Varying an antibody against a truncated hemoglobin

The starting design is an antibody Fv that sits across a helix of a group 1 truncated hemoglobin from Planctomycetia, reaching the loops on either side. All structures and binding outcomes here are computed predictions about the interface, and no experiment supports them.

The target sequence: MSDDSQVLFDRLGGTAAVAAIVQEMYARVLEDPELAPFFEGVSMERLRTMQFHFLASAFDGPAEYSGADLTRIHAGRGITAVHFAKFCGHFADAMEDYGASKRDVDDALGRLALYKDKITGDANVDG

The starting design: VH: QVQLVQSGAEVKKPGSSVKVSCKASGGSFSNLELHWVRQAPGQGLEWMGGITSSDDRIDYNQRFKGRVTITADESTSTAYMELSSLRSEDTAVYYCARFELEQVVLTYSVYWGQGTLVTVSS VL: DIVMTQTPLSLSVTPGQPASISCRSSQSYGLLFGQEWLHWYLQKPGQSPQLLIYFASQRYSGVPDRFSGSGSGTDFTLKISRVEAEDVGVYYCMQDNFTTFTFGQGTKLEIK

Modelled complex:
């Protein structure tokens, strides 16, 4: 089996590893006072499930993201580029804790960056 | 394959309490998300509350103002809903419903109990 | 307090004709990852409710393709392209707010 033919999802360790990474990332996010308020009153089990599904799709795993407009969903929440960067930092730290290589971490973050403007878009402009 | 079987019909007097059970079979009781929904005669569905075991959360509809208590016993695979200080308007069919969200395919599934008629008569 | 408003509350349809039911939420709960947590149920006479549509537009297993759902934010629609006798019952929308559920008042569908 050649590592060059594996998708990012499998290189990160597949379903079990990605689910564990998501759990660790949100544990870190909930301890970050600048990010934690965005998650007040949210079922964390459902949030982790949806996050796993999105990431599995983004990393070419066994999921298809069929969701609607990320811009509309995040509009008005006040998510800034700084918030997005902090979230990605926690994600990177979680991946590293689970043994992801620097190259795979960079690959993962690069894919997530494609969604930055949709998540921070109109909310940044409107203030 | 997942089945929810509820306790039988009850007739209660105003001011008393009722405890309806909901026993799961054919599936795992771990990672439970189970909700209680009632329906008065000729009326619509009304959410009463729910338990989400993975979050250690129990949420209640504020309209019941603490008259509802939801519990679960994992050892018997049974959830309970207790409604206290019964009034005639609490006459209804009470349903339990188990919700499942599969993370890979993102399939949303709901399994309903058969309903339990509770009649509150003076 | 989230209120779900369905229109119409009652619908009488000749078999083979289309039907449309609207559901409006007083508040849009921000949905993560592009999912609308708005679901549609049918309760046939004497039965427990059954799931028809989840995430606004996804048909549940075994639901005929004459049923379709659409909408986003606060405005949602359930459509039946050709009503059949077995479609009789009360239709409910439900918004999942991640901690609480809110049902619409129901729309009774009858065959004329």

Numbering runs sequentially along each chain, with no antibody scheme. Target R46 forms salt bridges with heavy-chain E33 and light-chain D96, while light-chain W37 lies against target R46 and M50. The heavy-chain CDR3 covers target T49, F52 and H53 farther along the helix, and the light-chain CDR1 rests around target L47, M50 and F54. Each design below modifies the best one so far, called the parent sequence.

What does light-chain Q35Y do? Predicted affinity rises sharply. The glutamine in this CDR1 position only touches target M50. Tyrosine keeps that contact, lies along the target's Y65, S66 and G67, and hydrogen-bonds to its H53, its S66 and the loop backbone. A large ring with a polar tip seems well suited to spanning helix and loop. This becomes the parent sequence.

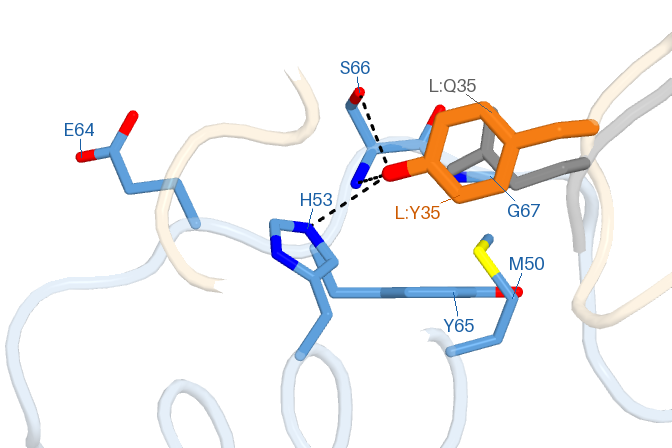
Light-chain Q35Y near target M50, H53 and E64 to G67, with the old side chain gray, the new one orange and target residues blue. Each close-up shows one of several predicted models, with close polar atoms joined by dashes; the text counts only contacts that most of the models share.

How about heavy-chain S54Y + light-chain T99G? This is a poorer predicted binder. The serine's hydrogen bond to target E45 gives way to simple packing, and glycine nearly loses the threonine's contact with target R46. Either loss could matter, and neither substitution is kept.

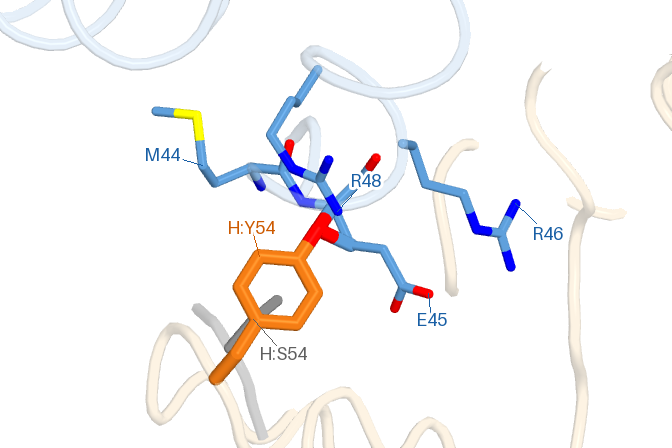
Heavy-chain S54Y beside target M44, E45, R46 and R48.

What happens with light-chain T99Y? Predicted affinity is about unchanged. This CDR3 residue leaves target R46 for V42 and S43 and hydrogen-bonds to the target's M44 backbone. Meanwhile, heavy-chain R57 loses its hydrogen bonds to the backbone of target G41 and V42. Gains and losses may cancel, and the parent sequence stays.

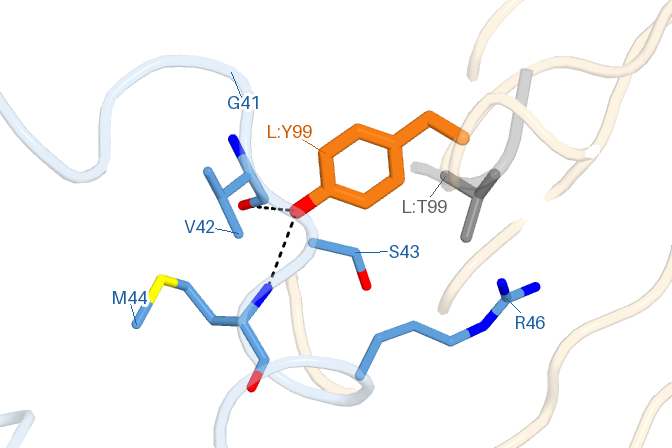
Light-chain T99Y with target G41 to M44 and R46.

And heavy-chain N31S + light-chain F98Y? The pair is expected to enhance affinity. The asparagine only grazes target E45, and serine makes no lasting contact. Tyrosine keeps the phenylalanine's contact with target V42 and adds S43, while light-chain F33 picks up target V42 and R46. The tyrosine has the more visible role, but the substitutions are not tested apart. Both carry forward.

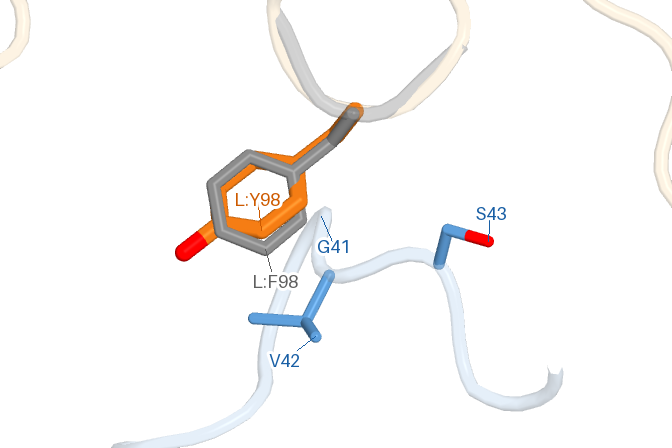
Light-chain F98Y next to target G41, V42 and S43.

What comes of heavy-chain R57M + Q103L with light-chain L31W? Predicted affinity falls steeply, and no reliable pose emerges. In the parent sequence, the arginine hydrogen-bonds to the backbone of target G41 and V42, the glutamine rests on target F52, and the leucine touches target A68. Methionine cannot replace those bonds and tryptophan adds bulk, but the cause remains unclear. The design is dropped.

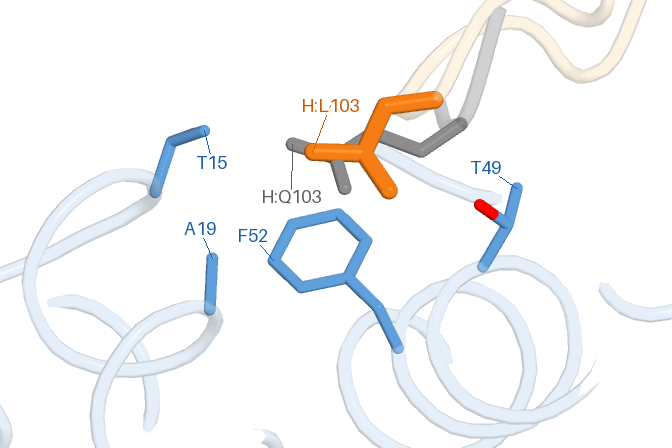
Heavy-chain Q103L with target T15, A19, T49 and F52.

How does heavy-chain E33D + V104F fare with light-chain T99Y? It is a far poorer predicted binder, again with no dependable placement, and is discarded. Aspartate keeps the glutamate's charge but may be too short for the salt bridge to target R46. Phenylalanine enlarges a residue beside target P62, and tyrosine replaces another neighbor of target R46. Their effects cannot be separated here.

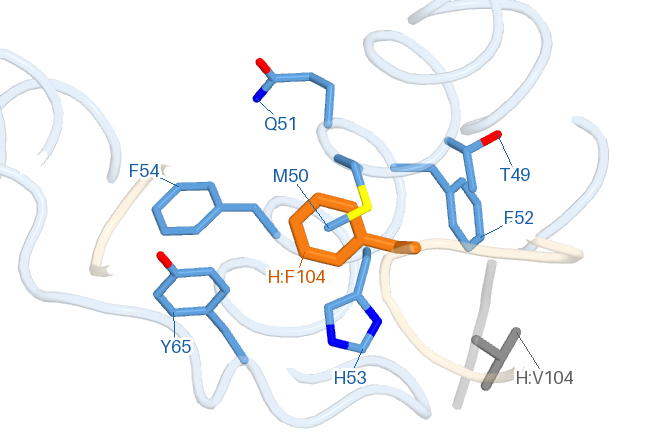
Heavy-chain V104F laid onto the earlier design's pose, near target T49 to F54 and Y65.

What does light-chain T99Y alone do in the current parent sequence? This time it is expected to reduce affinity. It again trades target R46 for V42, S43 and the M44 backbone, and heavy-chain R57 again loses its backbone bonds. Such similar contacts do not explain the different outcome, though the neighboring light-chain Y98 may play a part. Threonine stays.

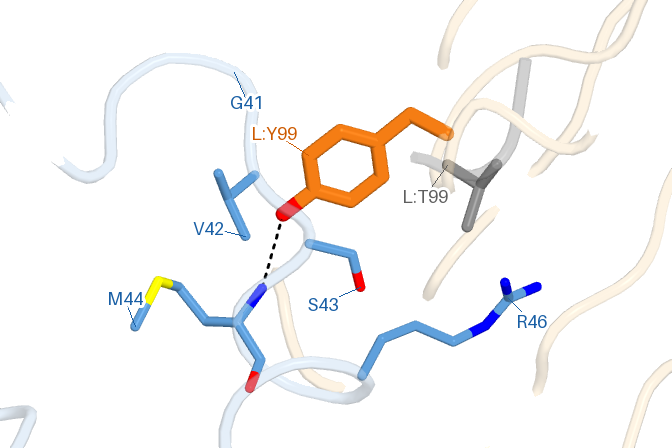
Light-chain T99Y beside target V42, S43, M44 and R46.

What about light-chain L31I + Y35A + D96A? Predicted affinity falls a long way. Removing the tyrosine gives up packing on target S66 and G67, and removing the aspartate replaces a salt bridge to target R46 with a backbone hydrogen bond. The pose shifts, with isoleucine meeting target V42 and L47 where leucine touches A68. The alanines are plausible culprits, though neither is isolated. Nothing is kept.

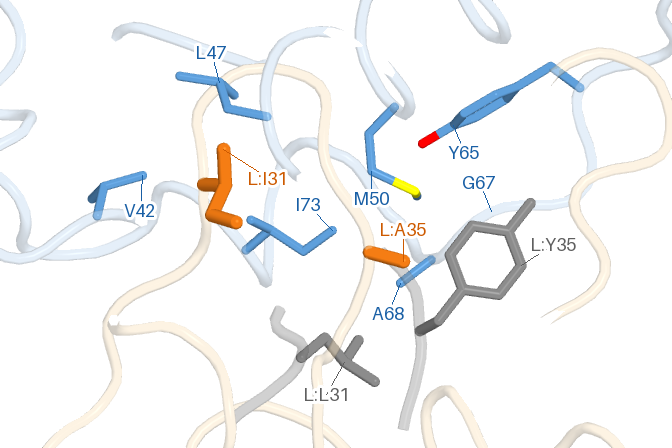
Light-chain Y35A + L31I among target V42, L47, M50, G67 and A68.

Where does heavy-chain V104L + light-chain W37F lead? To a much poorer predicted binder, which is set aside. Leucine preserves the valine's contacts with target H53 and P62 and adds F52. In the light-chain framework, the smaller ring still reaches target M50 but loses R46, as does light-chain F33. Uncovering that arginine may be the cost, although the leucine cannot be cleared.

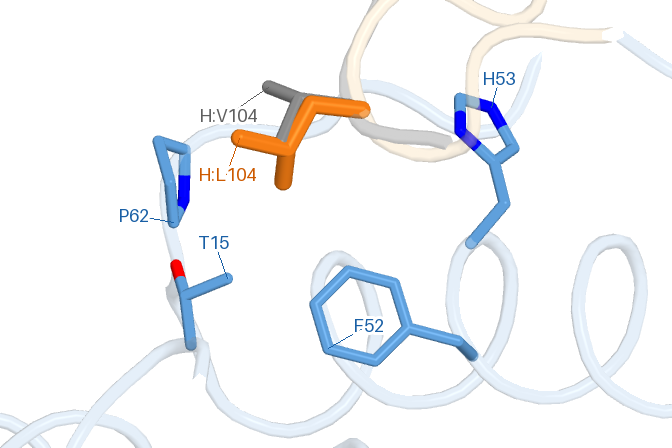
Heavy-chain V104L near target T15, F52, H53 and P62.

How do heavy-chain V104F + light-chain Y35D behave together? They are expected to reduce affinity greatly, and the complex is too uncertain to read contacts from. Besides adding bulk near target P62, the design puts a short, charged side chain where a ring covers target M50, S66 and G67. Burying that charge would probably be costly. The parent sequence stands.

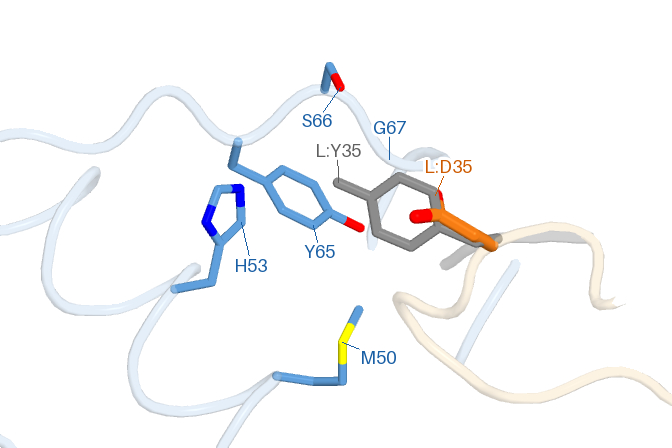
Light-chain Y35D laid onto the earlier design's pose, with target M50, H53 and Y65 to G67.

What of heavy-chain L101W + Y108H with light-chain Y35R? Predicted affinity falls sharply, with no trustworthy pose, so none is retained. Tryptophan may crowd target T49, where leucine fits, while histidine replaces a residue that only brushes target R46. Arginine has length but lacks the tyrosine's ring. Each design that removes light-chain Y35 has fared badly, though always alongside other substitutions.

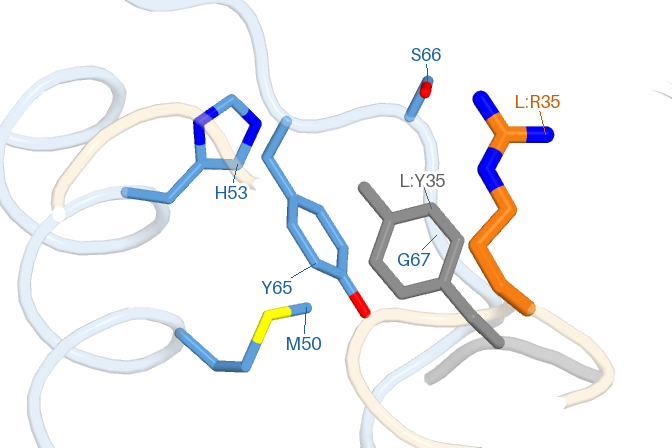
Light-chain Y35R laid onto the earlier design's pose, beside target M50, H53 and Y65 to G67.

What follows from heavy-chain L106P with light-chain Q58K + N97L? The result is a poorer predicted binder. In a shifted pose, both light-chain positions gain contacts: lysine hydrogen-bonds to target S66, and leucine touches target V42 and pairs backbones with S43. Proline, however, keeps target H53 and loses M50. That loss, or a stiffer heavy-chain CDR3, may outweigh the gains. The parent sequence is unchanged.

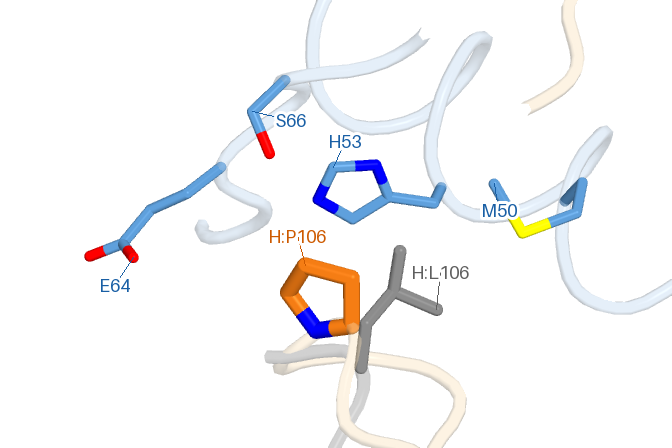
Heavy-chain L106P with target M50, H53, E64 and S66.

How does heavy-chain V104I + light-chain L31H compare? It is expected to reduce affinity and is not kept. Isoleucine adds target F52 to the valine's contacts, and histidine touches target I73 in place of A68. Elsewhere, heavy-chain R57 lets go of target G41 to S43. The local changes offer no clear explanation.

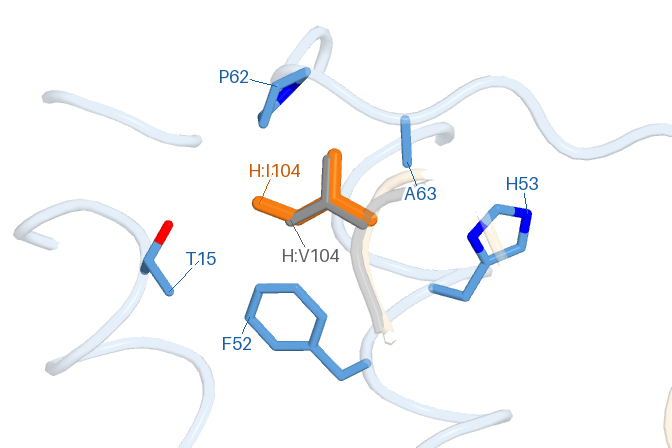
Heavy-chain V104I beside target F52, H53, P62 and A63.

What happens with light-chain Y29L + N97L + T99Y? Predicted affinity rises. The pose shifts, and light-chain L97 packs against target V42 and pairs backbones with S43, where asparagine has no steady contact. Light-chain Y99 leaves target R46 to lie along G41 to S43, hydrogen-bonding to the target backbone at G41 and M44. Light-chain L29 merely skims target R77, which the tyrosine it replaces does not steadily reach. Heavy-chain R57 loses its hold on the target's G41 to S43 loop, but the light-chain CDR3 appears to take over. Since light-chain T99Y alone does not help, the benefit seems to require one or both partners. All three enter the parent sequence.

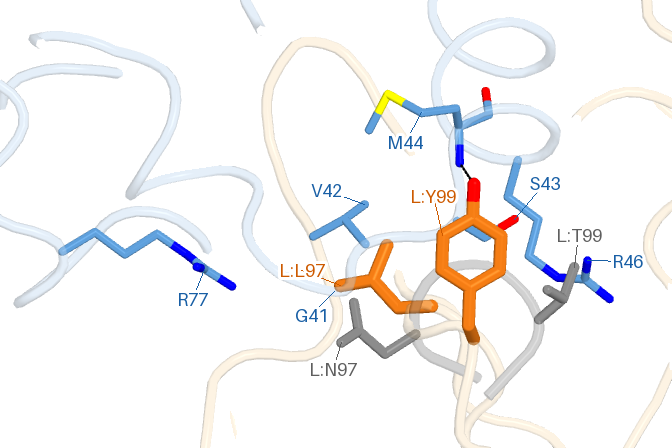
Light-chain T99Y + N97L near target G41 to M44, with the old binder laid onto the new pose.

What does light-chain Q58K do by itself? Predicted affinity holds about level. The CDR2 glutamine has no stable contact and lysine scarcely reaches target S66, which suggests a peripheral position. Glutamine remains.

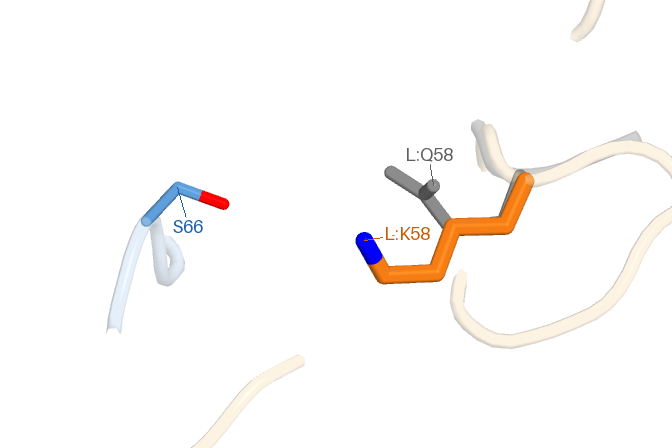
Light-chain Q58K and target S66.

And heavy-chain V104F on its own? It is about as good a predicted binder as the parent sequence, which keeps its valine. The residue retains target F52, P62 and its backbone bond to H53, and the ring adds target T15, while light-chain Y35 loses packing on target S66. Bulk is tolerated here, hinting that the earlier designs with this substitution suffer from their other changes, although their parent sequence differs.

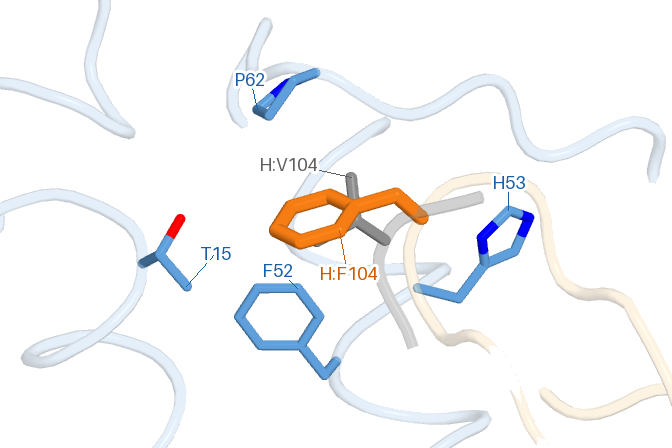
Heavy-chain V104F among target T15, F52, H53 and P62.

The best design overall combines heavy-chain N31S with light-chain Y29L + Q35Y + N97L + F98Y + T99Y. It is a far better predicted binder than the start, with a confidently modelled interface.

Its sequence: VH: QVQLVQSGAEVKKPGSSVKVSCKASGGSFSSLELHWVRQAPGQGLEWMGGITSSDDRIDYNQRFKGRVTITADESTSTAYMELSSLRSEDTAVYYCARFELEQVVLTYSVYWGQGTLVTVSS VL: DIVMTQTPLSLSVTPGQPASISCRSSQSLGLLFGYEWLHWYLQKPGQSPQLLIYFASQRYSGVPDRFSGSGSGTDFTLKISRVEAEDVGVYYCMQDLYYTFTFGQGTKLEIK

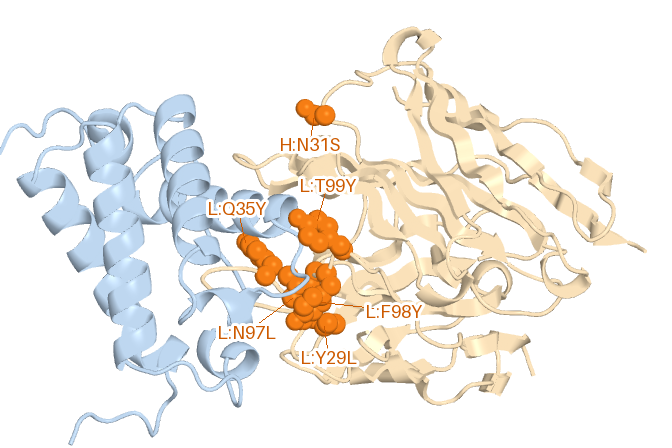
The whole final complex, with the target pale blue, the binder pale orange and side chains that differ from the start as orange spheres.

The predictions most clearly favor tyrosine at light-chain position 35, where it covers target M50 and H53 and hydrogen-bonds to the loop around S66. Around target R46, they favor acidic partners at heavy-chain E33 and light-chain D96, with the broad ring of light-chain W37 alongside. Heavy-chain L101 and L106 supply nonpolar packing along the helix, and heavy-chain D55 pairs with target R48. Support for these retained residues comes from contacts and combined substitutions, so it is less direct.

At the target's G41 to M44 loop, the favored arrangement is light-chain L97, Y98 and Y99 together, mixing packing with hydrogen bonds to the backbone. In that pose, hydrophobic light-chain L32 and F33 settle against a largely aromatic target patch that includes F39, F54, F87 and Y115.

Heavy-chain position 104 accepts valine or phenylalanine, and light-chain position 58 glutamine or lysine. The predictions disfavor designs that put a small or charged residue at light-chain position 35, trim the side chains surrounding target R46, or place proline at heavy-chain position 106. They also show that a new contact need not raise predicted affinity, especially when an existing one is lost elsewhere.